The starting design is a nanobody (VHH) modelled against a DUF1488 family protein from Variovorax.

Target sequence: MDFEGIYCFDTASVRLAVYPDGPQGARVVAQISEDTLHDGFGTREVGHRLLDVCKNNFRAIELAAVARYRTNKRQSVITLTLGDFTVHRSAQAANEAMRTTREDDAIAA

Starting design: QVQLVESGGGVVQPGRSLRLSCAASGFQFNVFGSGWYRQAPGKQRELVASIDGGSGRTVYADSVKGRFTISRDNSKNTMYLQMNSLKPEDTAVYYCARSLPTVTDTVSEVDYWGQGTQVTVSS

This is the structural model for those sequences.
């Protein structure tokens, strides 16, 4: 799926689209400020070059945005902050995820 | 671009110590969760230790608890694994990894892996 994102100069942020229910479902807009990208994603990029930062981190951004969407579907734009990326898992859960991911990687790549 | 580079592996005798390092670029360890994983020949890759973004809370596999310590230095954007009292069973390729976020009790995935560093514990 192609990345759908723009840099918004008036708000100094990236807006991007995610599809929580797949390409046939709702299109949800997420927004990430330049400051958040600098503080969390180890970048000094500015403006439209922040789109590459978002592309490189899209899976993480997608999961964070989808989680917010499930919490409140009435939002028109979902604003992501640093806290949306800090959640972690237990050793038991991580080992189960690793086992499942290896199986998926063997098929999907 | 996200990169993770491990170093510090080697060959050591049982009972000795090693310290692994993982330097990251393209994200901050104080924001994203991360961890150390290992894979021995013929076995599945397993979590060794993890450290949360933000809080720095740690979790350890039972097999290494009390012997291994995960830590990070946010000023150098580097994560460490101090491995004490090494055993032949600890022989594996060790990987550092960045974890995907989750807001539920569900299992989180890894989205970026390092290339790995070999640790061999033998007489």
């Amino acid at each position: 799926m192609d990345f759908e994102g723009i840099y918004c100069f008036d708000t100094a942020s990236v807006r991007l689209a995610v599809y929580p229910d797949g390409p046939q479902g709702a299109r949800v807009v997420a927004q990430i400020s330049e400051d958040t990208l600098h503080d969390g994603f180890g970048t000094r990029e500015v403006g439209h070059r922040l789109l590459d930062v978002c592309k490189n981190n899209f899976r993480a951004i997608e999961l964070a945005a989808v989680a917010r969407y499930r919490t409140n579907k009435r939002q028109s734009v979902i604003t992501l902050t640093l806290g949306d990326f800090t959640v972690h898992r237990s050793a038991q859960a991580a080992n189960e995820a690793m086992r499942t991911t290896r199986e998926d990687d063997a098929i999907a790549a | 671009q996200v990169q993770l580079v491990e170093s510090g592996g080697g060959v050591v005798q049982p009972g000795r110590s090693l310290r692994l390092s993982c330097a990251a670029s393209g994200f901050q360890f104080n924001v994203f969760g991360s961890g150390w994983y290992r894979q021995a020949p013929g076995k599945q890759r397993e979590l060794v230790a993890s450290i949360d973004g933000g809080s720095g809370r740690t979790v350890y596999a039972d097999s290494v608890k009390g012997r291994f310590t995960i830590s990070r230095d946010n000023s150098k954007n580097t994560m460490y694994l101090q491995m004490n009292s090494l055993k032949p069973e600890d022989t594996a390729v060790y990987y550092c990894a960045r974890s995907l976020p989750t807001v539920t009790d569900t299992v989180s995935e890894v989205d970026y892996w390092g290339q790995g560093t070999q640790v061999t514990v033998s007489s």

Numbering runs sequentially along each chain and follows no antibody scheme. All structures and binding effects here come from computation, not experiment.

In CDR1, V31 and F32 lie against a largely hydrophobic patch formed by target G40, F41, L82 and F85. In CDR2, D52 rests on target H88. CDR3 sets L100 and P101 against the helix around target A60, while R98 and Y112 hydrogen-bond to target N57 and N56, respectively, and E109 forms a salt bridge with target R59. Each variant is built on and compared with the reference, the best design so far.

The first variant, D52Q, replaces the aspartate resting on target H88 with a longer, neutral amide. It is predicted to destabilize the complex severely. No reliable pose emerges, so the cause is uncertain, though glutamine may fit poorly with the loops as they sit in this design.

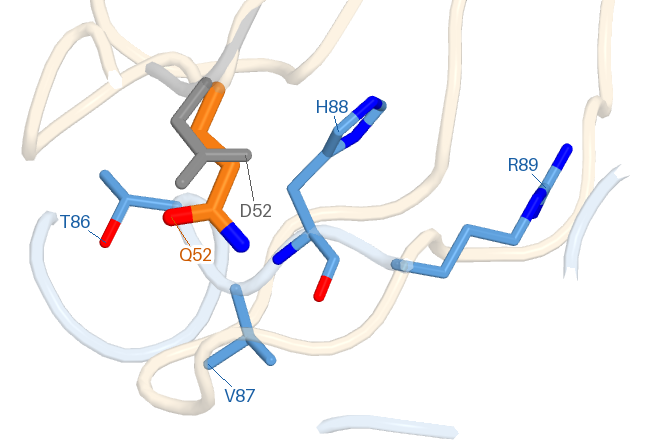
D52Q laid onto the reference pose, with the old side chain gray, the new one orange and target T86, V87, H88 and R89 blue. Each close-up shows one of several predicted models, with close polar atoms joined by dashes; the text goes by what most predictions agree on, which may be fewer bonds.

F32W enlarges the CDR1 ring that lies against target F41 and F85. The variant underperforms badly in silico and cannot be placed with confidence. The indole may be too bulky for the space beside these two phenylalanines.

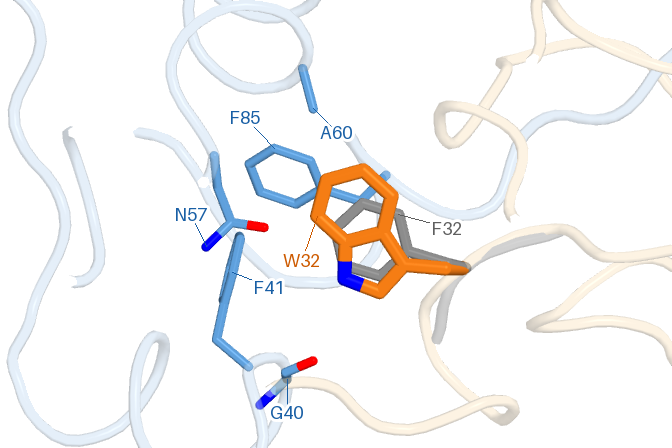
F32W overlaid on the reference pose, near target F41, A60 and F85.

S99G+S108G removes two CDR3 side chains, of which S99 grazes target H88 and R89, and S108 target R89 and A97. Predicted stability is essentially unchanged. Both glycines stay in marginal contact, and binder R57 gains packing and a hydrogen bond with target H88. The serines seem to contribute little in this pose, and the substitutions are not kept.

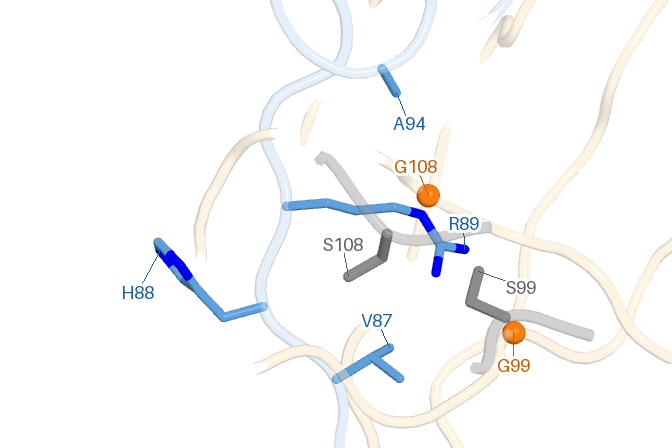
S99G+S108G beside target V87, H88, R89 and A94.

G26Q adds a side chain where CDR1 lightly brushes target F41, G42 and N57. The variant performs on a par with the reference in silico. Q26 remains peripheral, and new contacts elsewhere, including a hydrogen bond from binder D52 to target H88, bring no net benefit. The starting design remains the reference.

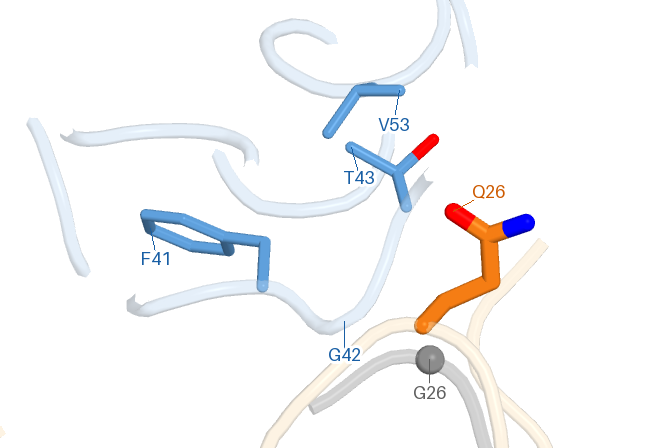
G26Q with target F41, G42, T43 and V53.

F27Y+S34D alters F27, whose backbone hydrogen-bonds to that of target F41, and S34, which just reaches target H88. The pair is predicted to destabilize the complex greatly and yields no dependable pose. A poorly solvated charge at position 34 is one possible cause, but the added tyrosine hydroxyl cannot be excluded.

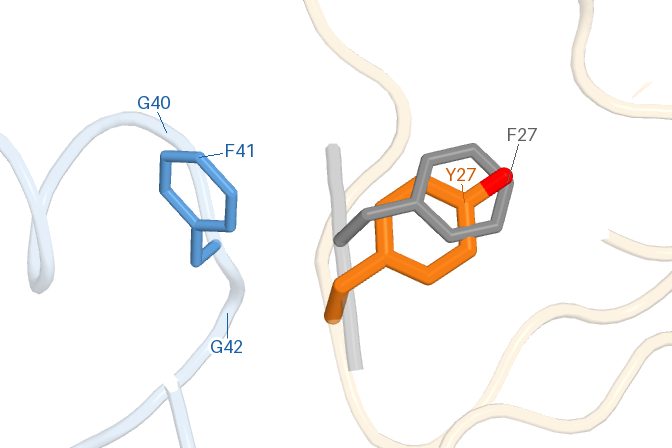
F27Y laid onto the reference pose beside target G40, F41 and G42.

S99M+V107M puts methionine in place of S99, at the edge of target H88 and R89, and V107, which contacts target A93 and A97. The variant outperforms in silico and becomes the reference. In a shifted pose, M99 packs against target H88, M107 meets target R89 and A94, and binder D52 gains a hydrogen bond to the histidine. The longer, flexible side chains plausibly fill space along this segment, although their contributions are not separated.

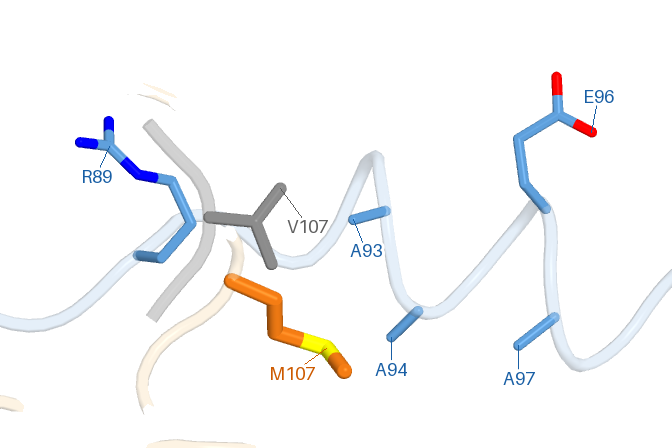
V107M among target R89, A93, A94 and A97.

G33R+D52E changes a CDR1 glycine that skims target F85, T86 and H88, and lengthens the aspartate now hydrogen-bonded to that histidine. A large destabilization is predicted, and no credible binding mode is found. Arginine may not fit where glycine sat, though the glutamate could also contribute.

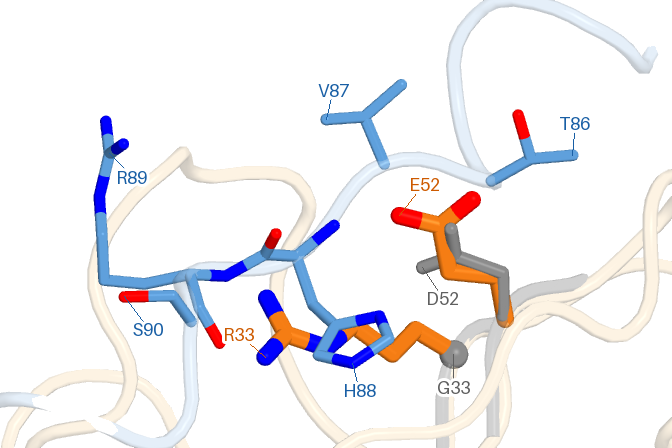
G33R+D52E superimposed on the reference pose, along target T86 to S90.

L100V+M107E shortens the leucine lying on target R59, A60 and L63, and puts a charge in place of the methionine against target R89 and A94. The variant underperforms in silico. The pose moves, V100 no longer reaches target R59, E107 finds no lasting partner, and binder D52 loses its hydrogen bond to target H88. Reduced packing at either substituted site could account for the decline.

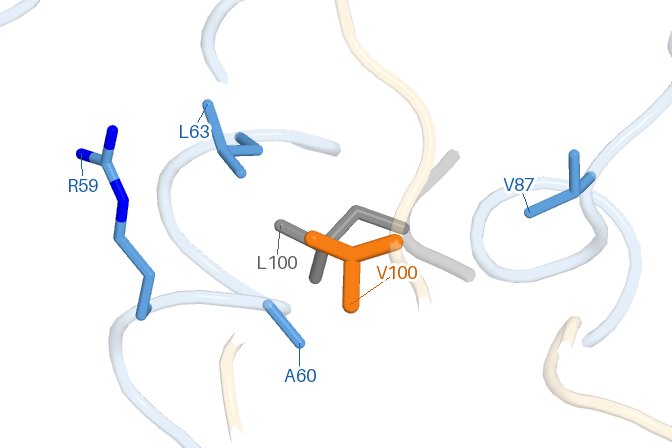
L100V beside target R59, A60, L63 and V87.

D52A+P101N removes the carboxylate bonded to target H88 and the proline seated on target A60 and F85. The combination is predicted to destabilize the complex. In the altered pose, A52 only grazes target V87 and H88, while N101 leaves the proline's site for target V87. Losing a polar partner for the histidine, a rigid nonpolar ring, or both is the likely cost.

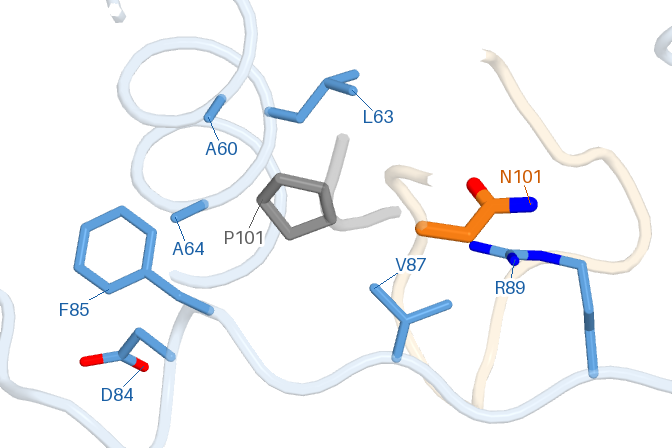
P101N with target A60, L63, F85 and V87.

F32K+D52L exchanges the ring against target F41 and F85 for lysine, and the aspartate at target H88 for leucine. The variant underperforms by a wide margin in silico, with no trustworthy pose. Both changes look chemically mismatched, since one brings charge into an aromatic patch and the other removes a hydrogen-bonding group.

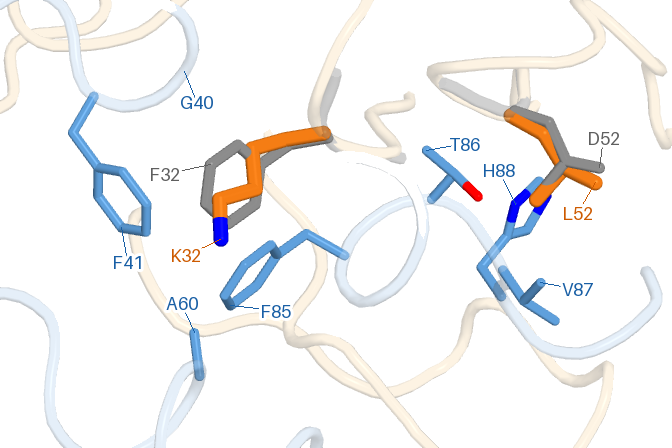
F32K+D52L laid onto the reference pose, near target F41, F85, V87 and H88.

G53I+S108M enlarges a CDR2 glycine whose backbone pairs with that of target T86, and a serine in faint contact with target R89. The pair is predicted to destabilize the complex strongly. The binder's placement is unresolved, but a branched side chain at position 53 might obstruct the backbone pairing, and the methionine may add crowding.

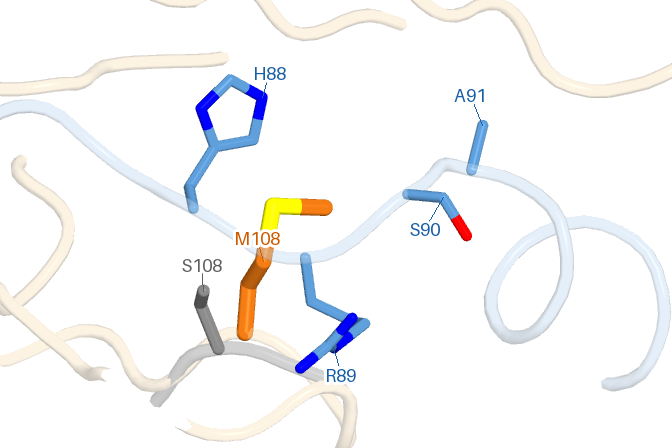
S108M overlaid on the reference pose beside target H88 to A91.

T104G removes the side chain of a CDR3 residue that hydrogen-bonds through its backbone to target R89. It is predicted to stabilize the complex and is carried forward. G104 makes little contact, but the pose shifts and neighbouring V103 settles on target L63 and V66. Glycine probably allows a loop conformation that brings the valine onto this hydrophobic helix face.

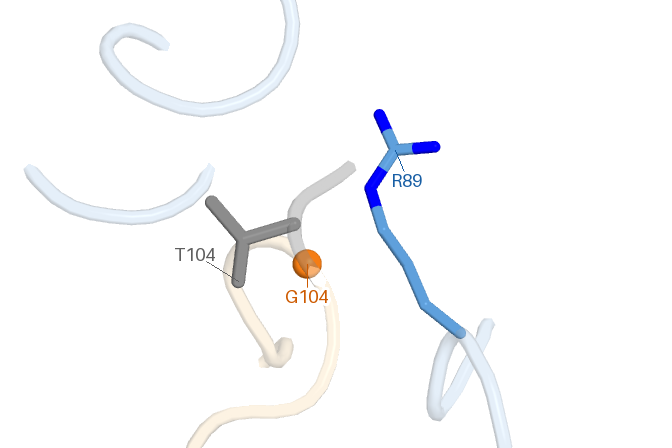
T104G next to target R89.

G104A+Y112F adds a methyl to that glycine, which lies just within reach of target R89, and removes the hydroxyl from the tyrosine bonded to the backbone of target N56. The variant underperforms in silico. A104 has no persistent contact, F112 merely brushes target N56 and N57, and binder V103 loses packing with target V66 and A67. A less flexible loop and the missing hydrogen bond are both plausible causes.

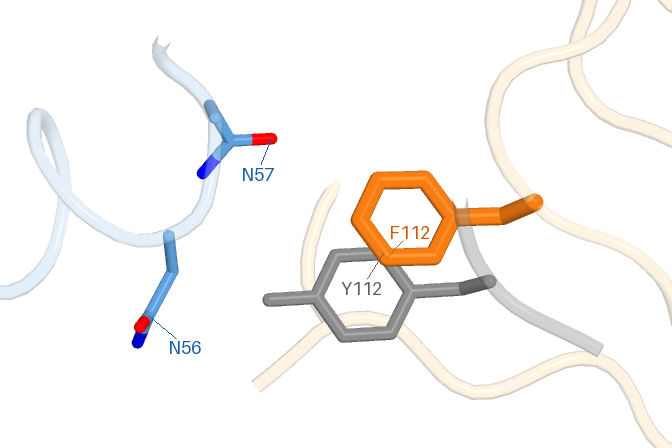
Y112F beside target N56 and N57.

G26T+G33V puts branched side chains on two CDR1 glycines, the first lightly touching target F41 and G42, the second target F85 and H88. The predicted destabilization is large, and the pose is unreliable. Because position 26 tolerates glutamine and both variants that replace G33 fare badly, crowding at position 33 is the likelier explanation, though it is not isolated.

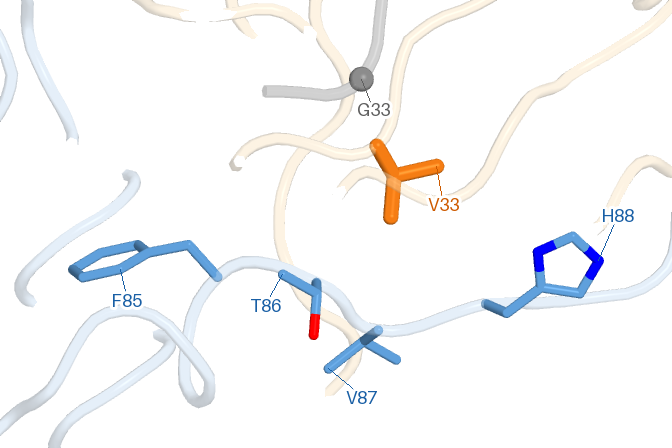
G33V with target F85, T86, V87 and H88.

T102Y introduces an aromatic ring at a CDR3 position loosely adjoining target A67, V87, H88 and R89. The variant underperforms in silico. Y102 packs against target H88, but binder V103 loses its contact with target A67, suggesting that the ring is accommodated at the expense of the loop's fit on the helix.

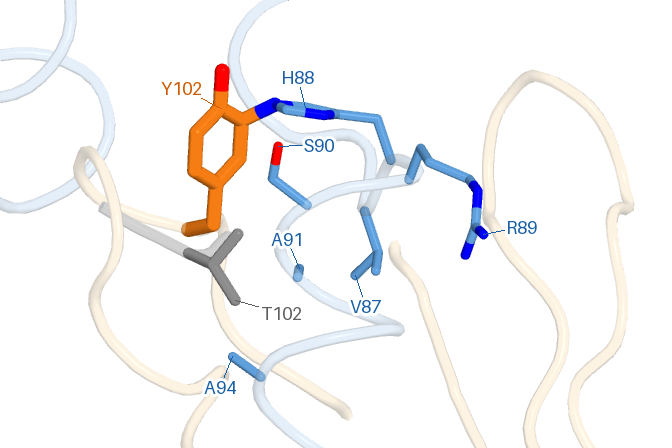
T102Y near target V87, H88, R89 and S90.

S108D+Y112D places aspartates at S108, which skims target H88 and A94, and at Y112, the hydrogen-bond partner of target N56. The pair is predicted to destabilize the complex sharply. D108 packs against target H88 and R89 and bonds to the arginine's backbone, whereas D112 has no steady contact. Loss of the tyrosine, or extra negative charge in an already acidic loop, may outweigh the new contacts.

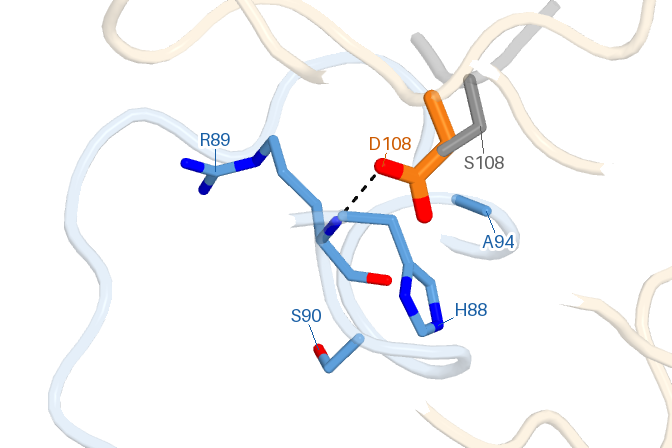
S108D beside target H88, R89, S90 and A94.

D52Q+M107V changes D52, which now lies against target V87 and H88 and bonds to the histidine's backbone, and restores valine in place of M107, now on target A97. The variant outperforms in silico and becomes the reference. Q52 keeps the aspartate's contacts and adds a hydrogen bond to the side chain of target H88, while V107 meets target S90 and A91. As the pose shifts, binder Q1 bonds to target N56 and binder D62 to target Q92, although D62 also nears the like charge of target E96. Since D52Q alone is strongly unfavorable in the starting design, its fit here probably depends on the remodelled CDR3.

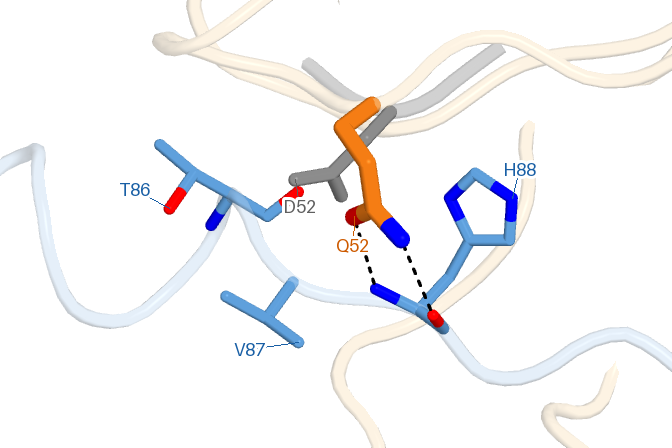
D52Q with target T86, V87 and H88.

D111E lengthens a CDR3 acid that scarcely contacts target A60. The variant underperforms heavily in silico. E111 only grazes target R59 and A60, while binder Q1, M99 and P101 lose their contacts with target N56, S90 and A64, respectively. These scattered losses hint at a disturbed fit but do not fully explain so large an effect.

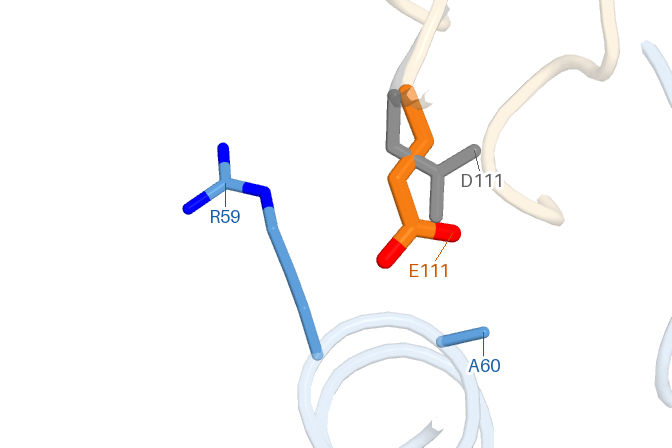
D111E near target R59 and A60, with the reference binder laid onto the variant's pose.

The best design overall is D52Q+S99M+T104G, with position 107 back at its original valine. It far outperforms the starting design in silico, and its interface is predicted with moderate confidence.

Final design: QVQLVESGGGVVQPGRSLRLSCAASGFQFNVFGSGWYRQAPGKQRELVASIQGGSGRTVYADSVKGRFTISRDNSKNTMYLQMNSLKPEDTAVYYCARMLPTVGDTVSEVDYWGQGTQVTVSS

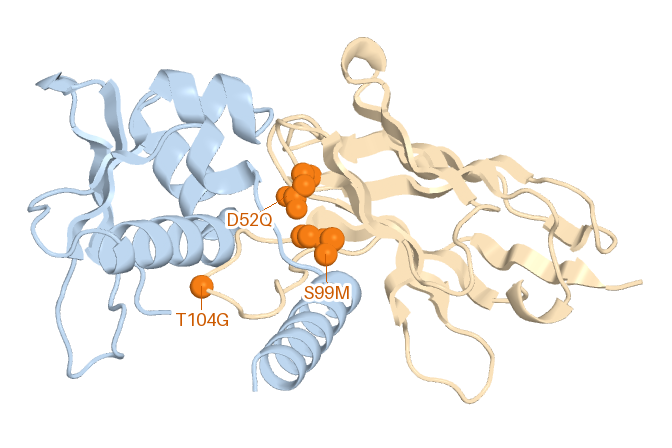
The whole final complex, with the target pale blue, the binder pale orange and the side chains that differ from the start as orange spheres.

The predictions favor a binder that covers the target's hydrophobic face and engages the adjoining loop around target H88. On the face, this means phenylalanine at binder position 32 against target F41 and F85, and nonpolar L100, P101 and V103 along the helix from target R59 to R70, with glycine at 104 apparently letting the valine reach. At the loop, the favored combination is methionine at binder position 99 for packing and a hydrogen-bonding side chain at 52, where glutamine is favored only alongside the altered CDR3. Binder V31, G53, T102 and S108 pair with the backbone of target T86, V87 and R89. Polar contacts complete the site, joining binder R98 to target N57, E109 to target R59 and Y112 to target N56.

The predictions disfavor a larger ring at binder position 32, tyrosine at 102 and a longer acid at 111. With less certainty, because the substitutions come in pairs, they also argue against bulk at G33 or G53, charge at 32, nonpolar residues at 52, and replacing L100, P101 or Y112.